The binder covers a largely helical surface of the HTH-type transcriptional regulator CueR, where aromatic and leucine side chains lie among positively charged arginines and a lysine. Every statement about binding here is inferred from predicted structures, and neither structures nor outcomes are measured.

Target sequence: MNISDVAKKTGLTSKAIRFYEEKGLVTAPIRTDNGYRSYSTKHVEELTLLRQARLVGFTLDECRELVTLFNDPARHSADVKARTLQKVADIERHITELEEMRQRLLALAEQCPGNEGADCPIINNLAGCCHNH

Starting 92-residue minibinder: SGAEREARLQRITDMAFIDFMPAYEGAAPSGDPRLIRRAVVDTLEELFRDQGLTAVTRGNVERAVDEGLAVVEREPMLVRPILREFIARFVN

A model of the two together, with the target as the first chain:
């Protein structure tokens, strides 16, 4: 199948597909007699994996590792699981940081009277001039 | 319908985020902010045109890309909601 067919099947643009090929993240396609790239079901599987991994925040290096595992029958689900759990831990850390920010803002809002002319501590705490050690 | 609009918004947002990252990552080794910006803007402008967002201008793509580039190194996952907020203005 040509690159346009692969783009439709995977939800990637042709530009993204060429980028991943250039970076060695997918098996290089064979060339037809006319020099066009010819893609197989294997390429669609690799590119579909890449699309999903990018959507959940895997880096290029993490994606390279996932494709390597995908193509290696001797490296199996335990390695994929370990990398997935590491990404979950990264996401959980970001959720915790956002929750801490949310709690800080709620506390500041409770201290602000919310009326005309009253001083409001929100700006002073966010400005950074009063950093705690 | 509202459900159809939301599904289209989500799909285009996912495509835009997926294209943003390779365009940025492909140009970032140059170390040239102008080349990086151009690569990402060119990529997203083409995508939005292909998705039928004909009211999108290069100028408003540039502003959305600037917001995404401001966060991409430290908080790459924030790129997605920035793009979603932009795209929502153009999806019917």
């Amino acid at each position: 199948m040509n690159i346009s067919d692969v783009a439709k099947k995977t939800g990637l643009t042709s530009k993204a597909i060429r980028f991943y090929e250039e970076k060695g993240l997918v098996t290089a396609p064979i060339r037809t007699d006319n020099g066009y790239r010819s893609y197989s079901t294997k390429h669609v599987e690799e590119l579909t994996l890449l699309r999903q991994a990018r959507l959940v925040g895997f880096t290029l290096d993490e994606c390279r590792e996932l494709v390597t595992l995908f193509n290696d029958p001797a490296r199996h689900s335990a390695d994929v699981k370990a990398r997935t759990l590491q990404k979950v831990a990264d996401i959980e850390r970001h959720i915790t940081e956002l929750e801490e920010m949310r709690q800080r803002l709620l506390a500041l809002a409770e201290q602000c009277p919310g009326n005309e002319g009253a001083d409001c501590p929100i700006i002073n705490n966010l400005a950074g001039c009063c950093h705690n050690h | 319908s509202g459900a159809e609009r939301e599904a289209r918004l989500q799909r285009i947002t996912d495509m835009a985020f997926i294209d943003f990252m390779p365009a940025y990552e492909g140009a970032a080794p140059s170390g040239d902010p102008r080349l990086i910006r151009r690569a990402v803007v060119d990529t997203l402008e083409e995508l939005f045109r292909d998705q039928g967002l004909t009211a999108v201008t290069r100028g408003n793509v540039e502003r959305a890309v600037d917001e995404g580039l401001a966060v991409v190194e430290r908080e790459p996952m924030l790129v997605r909601p920035i793009l979603r907020e932009f795209i929502a203005r153009f999806v019917n």

Binder helix 1 makes most of the initial contacts. Its D14, F17 and I18 gather around target L55, with I18 also reaching R51. Binder D19 hydrogen-bonds to target T13, P22 rests on target F19, and E25 forms a salt bridge with target R54 while touching L60. Elsewhere, binder E46 pairs with target K15, and M77 lies against target G57. Each mutant is compared with the parent sequence, the best design so far, and its changes are carried forward only where stated.

Mutant 1, F17->R/L47->F, is predicted to diminish binding. Binder F17 leans on target L55 in the parent sequence, L47 has no stable contact, and the mutant cannot be placed reliably. Putting a charge in place of a ring beside leucine may be costly, although the bulkier residue in helix 2 could contribute.

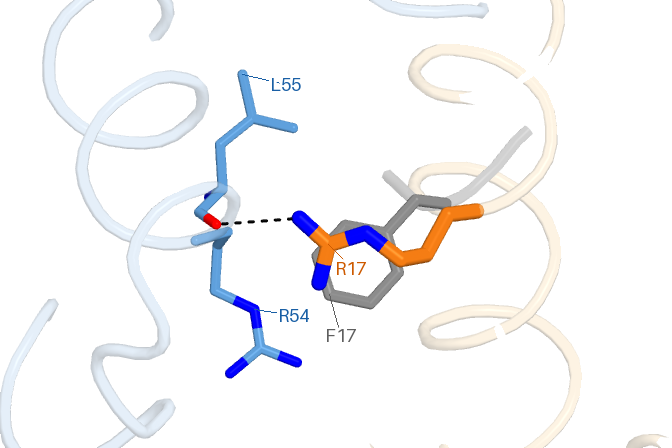
F17->R near target R54 and L55, with the old side chain gray, the new one orange and target residues blue. Only one of the repeated predictions is pictured each time, with dashes for its possible hydrogen bonds; the text goes by what most predictions agree on, which may be fewer bonds.

Mutant 2, D19->S/P22->V, is predicted to boost binding greatly. Binder S19 loses the hydrogen bond and only grazes target T13, but V22 reaches target A16, F19 and Y20, where proline met only F19. Valine probably fills this hydrophobic patch better, and it restores a backbone amide hydrogen to helix 1, although neither change is tested alone. Both enter the parent sequence.

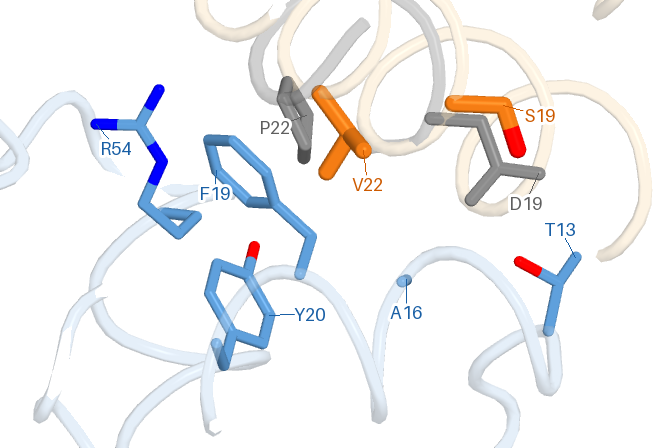
P22->V and D19->S with target T13, A16, F19 and Y20.

In mutant 3, E75->D is expected to help. Binder E75 sits in a loop near target E97, another negative charge, whereas the shorter aspartate has no stable target contact in this model. Reduced repulsion is a plausible reason, and D75 is kept.

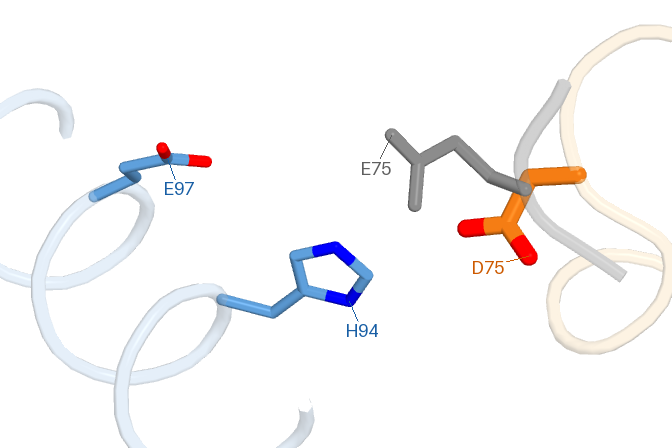
E75->D with target H94 and E97.

Mutant 4 combines I18->F/T43->S and is expected to hurt badly. Binder I18 nestles among target L12, R51 and L55, while T43 in helix 2 merely brushes target K15. No dependable binding mode emerges for the mutant, perhaps because a rigid ring does not fit the space that isoleucine occupies.

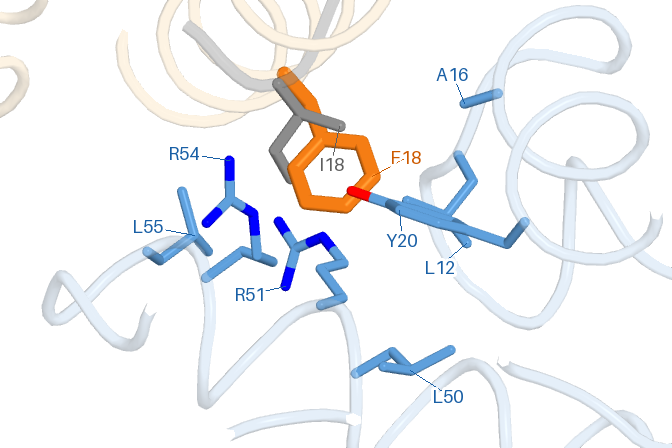
I18->F among target residues including L12, R51 and L55.

With E25->V/M77->F, mutant 5 is predicted to diminish binding sharply. Binder E25 pairs with target R54 and lies along F19 and L60, and M77 in helix 4 covers target V56 and G57. The mutant's placement is uncertain. Valine cannot form the salt bridge, and phenylalanine may add an awkward bulk.

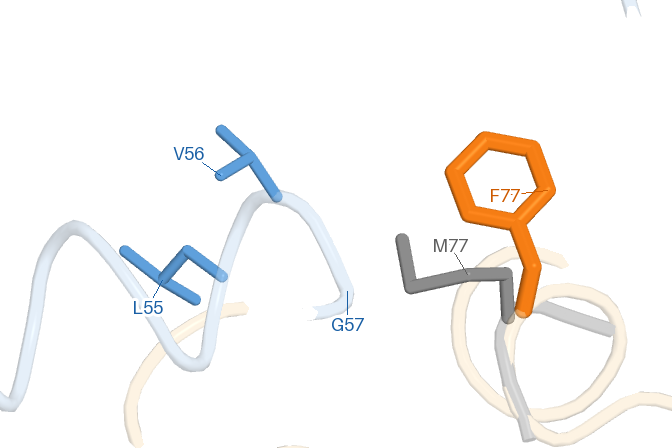
M77->F by target L55, V56 and G57, with the mutant laid onto the parent's pose.

Mutant 6, F17->M/M77->A, is expected to hurt. Binder M17 still meets target L55, but A77 gives up target V56 and G57 for a glancing contact with H94. Less buried surface at either position could account for the result.

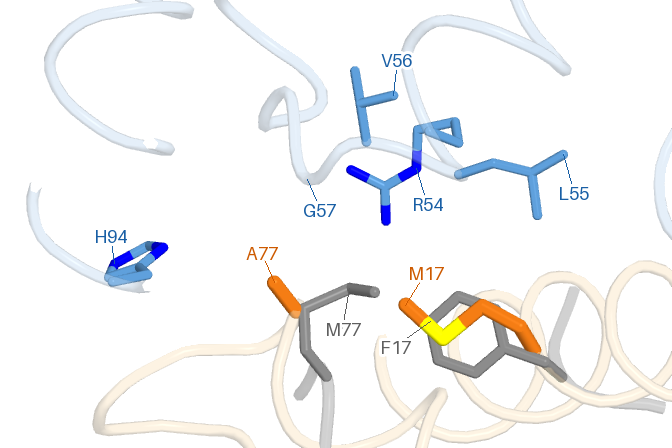
M77->A and F17->M with target L55, V56, G57 and H94.

N60->E/E85->I, mutant 7, is predicted to leave binding about the same. These positions in binder helices 3 and 4 make no lasting contact with CueR before or after, which probably explains their tolerance of altered charge.

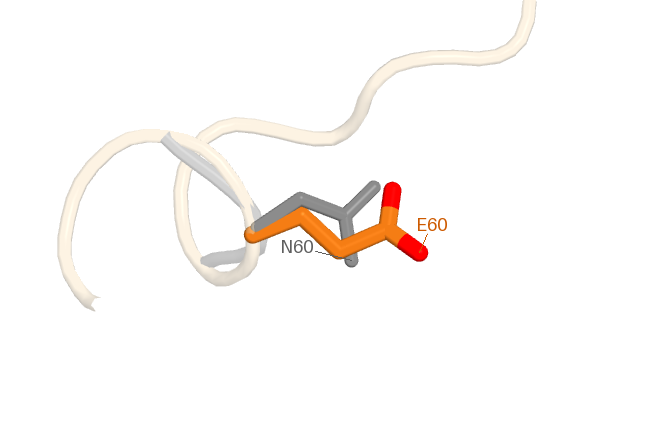
N60->E, with the parent laid onto the mutant's pose and no target residue close enough to draw.

For mutant 8, Q10->R, little difference is expected. Although position 10 belongs to binder helix 1, neither glutamine nor arginine engages the target consistently.

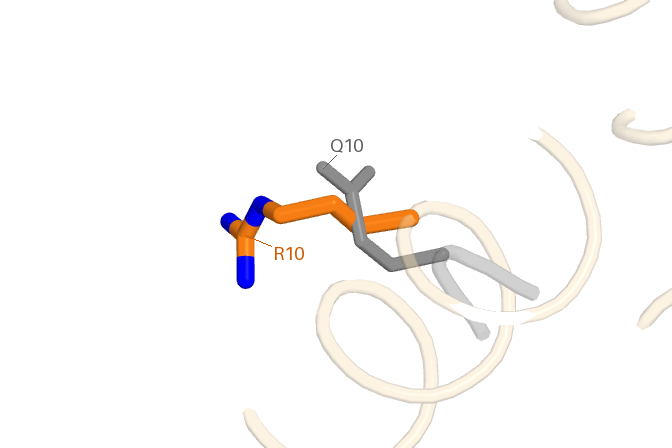
Q10->R, with no target residue near enough to show.

Mutant 9, V22->L/T43->V, is predicted to diminish binding substantially. Binder L22 touches the same target A16, F19 and Y20 as valine, V43 loses the faint contact with target K15, and binder E25 leaves target F19. These modest differences do not clearly explain so large an effect, though the longer leucine may seat helix 1 less snugly.

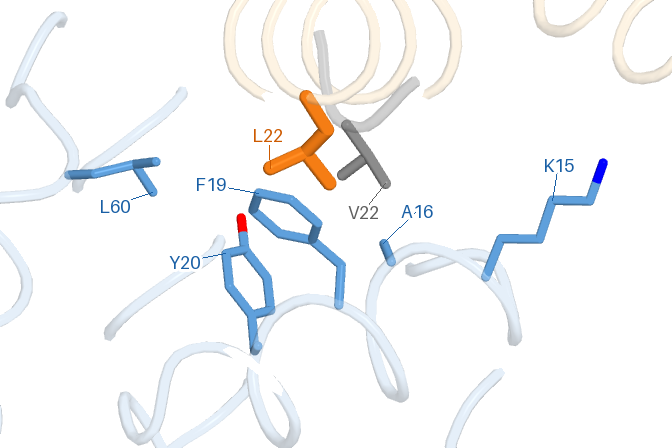
V22->L with target K15, A16, F19, Y20 and L60.

In mutant 10, M21->W/V22->W is expected to hurt considerably. Binder M21 only skims target R54, whereas W21 lies against R54 and G57. Binder W22 keeps target A16 and F19 but trades Y20 for K15, and E25 again parts from target F19. The large rings may prop the helix away from its earlier fit, even as they add contacts.

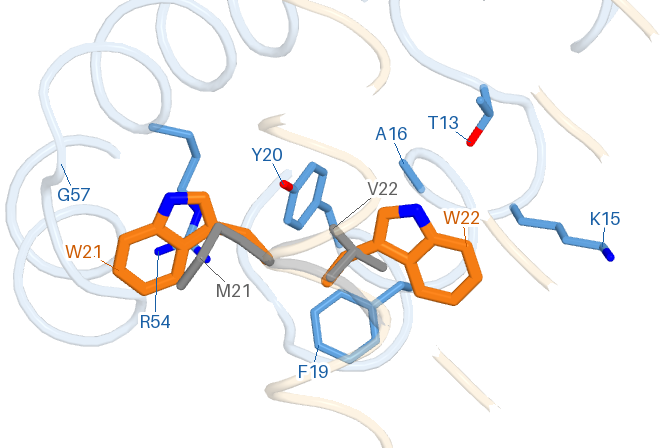
V22->W and M21->W near target K15, F19, Y20 and R54, with the parent laid onto the mutant's pose.

Mutant 11 carries D14->Y/L47->A, which is predicted to diminish binding. Binder Y14 stays against target L55 but lacks the salt bridge that D14 makes with target R51 in the parent sequence, and A47 loses a light touch on target T13. Binder M15 now meets T13, and R80 hydrogen-bonds to the backbone of target L55. These gains apparently fail to offset the losses, of which the charge pair seems the largest.

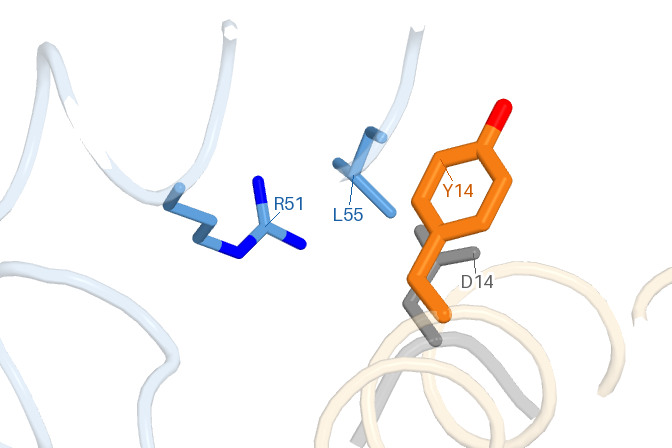
D14->Y beside target R51 and L55.

F90->Y, in mutant 12, is expected to be neutral. Neither ring at this helix 4 position has a persistent target partner, so the added hydroxyl presumably offers the interface nothing.

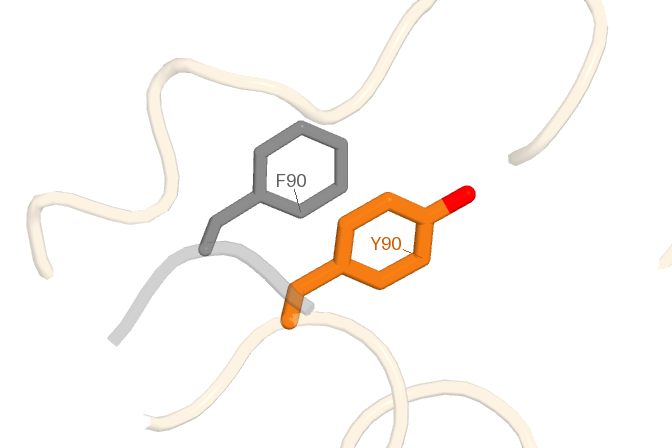
F90->Y, with no target residue within drawing distance.

Mutant 13, E25->L/M77->L, is expected to hurt severely. The model finds no reliable arrangement for the complex. Leucine could in principle replace the nonpolar contacts of binder E25 with target F19 and L60, but not its salt bridge to R54. A branched residue at binder position 77 may also suit target V56 and G57 less well than methionine.

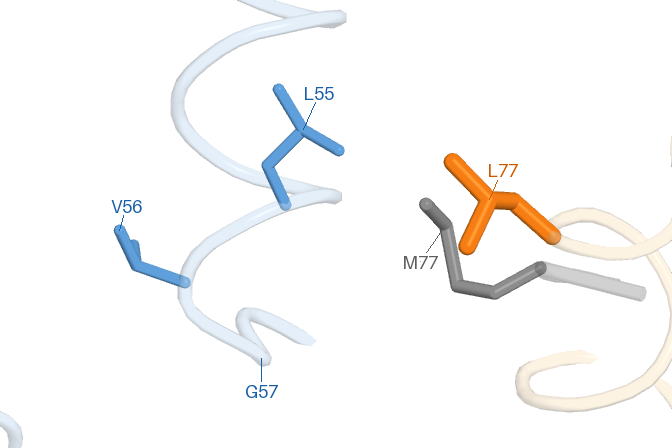
M77->L beside target L55, V56 and G57.

The pair D14->G/E25->Q, mutant 14, is predicted to diminish binding greatly. It removes the charged partners of both target R51 and R54, and the binder's position becomes uncertain. Glycine may additionally loosen helix 1, so charge need not be the only cause.

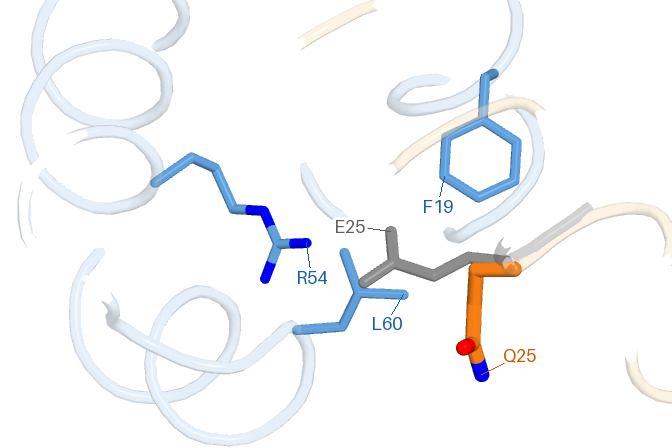
E25->Q near target F19, R54 and L60, with the mutant laid onto the parent's pose.

Mutant 15, M21->P/E25->Q, is expected to hurt a great deal. Binder P21 grazes target R54 just as methionine does. Binder Q25 keeps target L60 but loses F19 and the R54 salt bridge. Because glutamine is about the size of glutamate, this points toward a need for the charge, although proline could also distort the helix.

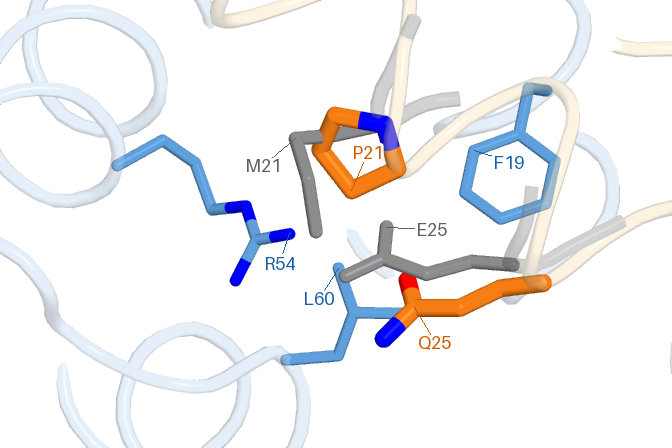
E25->Q and M21->P with target F19, R54 and L60.

In mutant 16, I18->V/E25->Y is predicted to diminish binding steeply. No trustworthy pose is available to show new contacts. Valine may underfill the space between target L12, R51 and L55, while tyrosine offers target R54 no negative charge.

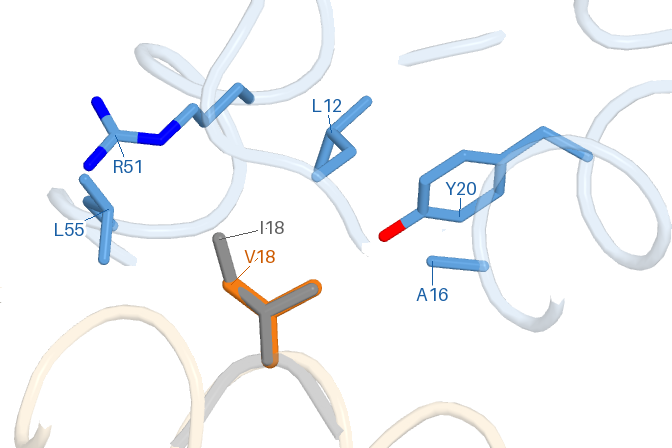
I18->V near target L12, R51 and L55, with the mutant laid onto the parent's pose.

Mutant 17, S19->D/M77->Q, is predicted to boost binding. The restored binder D19 again packs against target T13 and hydrogen-bonds to it, Q77 keeps target G57 but leaves V56, and binder T43 settles against target K15. The recovered hydrogen bond is a plausible contributor, though it is not isolated. Binder E25 loses target F19 here too, so that contact appears dispensable. Both changes are kept.

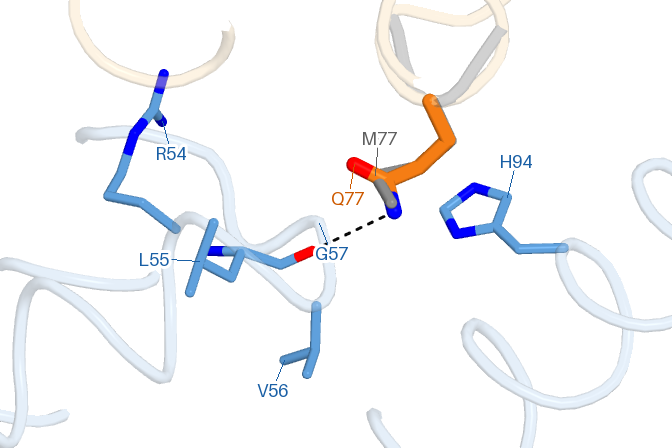
M77->Q near target V56, G57 and H94, with the parent laid onto the mutant's pose.

Mutant 17 is the best design overall. It differs from the start by P22->V/E75->D/M77->Q, which together are predicted to boost binding greatly, and its interface is modelled with confidence. Binder D75 lies near target E97 in this model, so any relief of repulsion is probably partial.

Final sequence: SGAEREARLQRITDMAFIDFMVAYEGAAPSGDPRLIRRAVVDTLEELFRDQGLTAVTRGNVERAVDEGLAVVERDPQLVRPILREFIARFVN

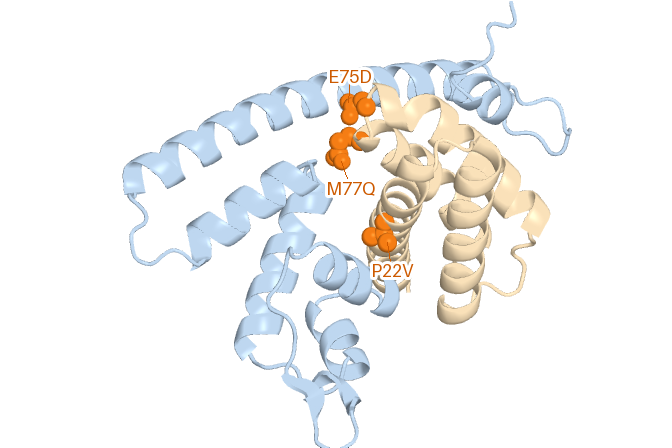
The final complex, with the target pale blue, the binder pale orange and side chains that differ from the start as orange spheres.

Against this surface of CueR, the predictions favor a helix with a closely fitted hydrophobic center and an acidic residue at each end. Binder D14 and E25 pair with target R51 and R54. Between them, F17 and I18 cover target L55, the compact V22 fits against target A16, F19 and Y20, and D19 hydrogen-bonds to target T13. At the edge, the predictions favor aspartate over glutamate at binder position 75 and accommodate a long, unbranched glutamine or methionine at 77, while the substitutions tried at 10, 60, 85 and 90 matter little. Since most changes come in pairs, individual assignments remain inferences, but the predictions argue against removing either helix 1 salt bridge, replacing F17, resizing I18, enlarging V22 or placing proline in the binding helix.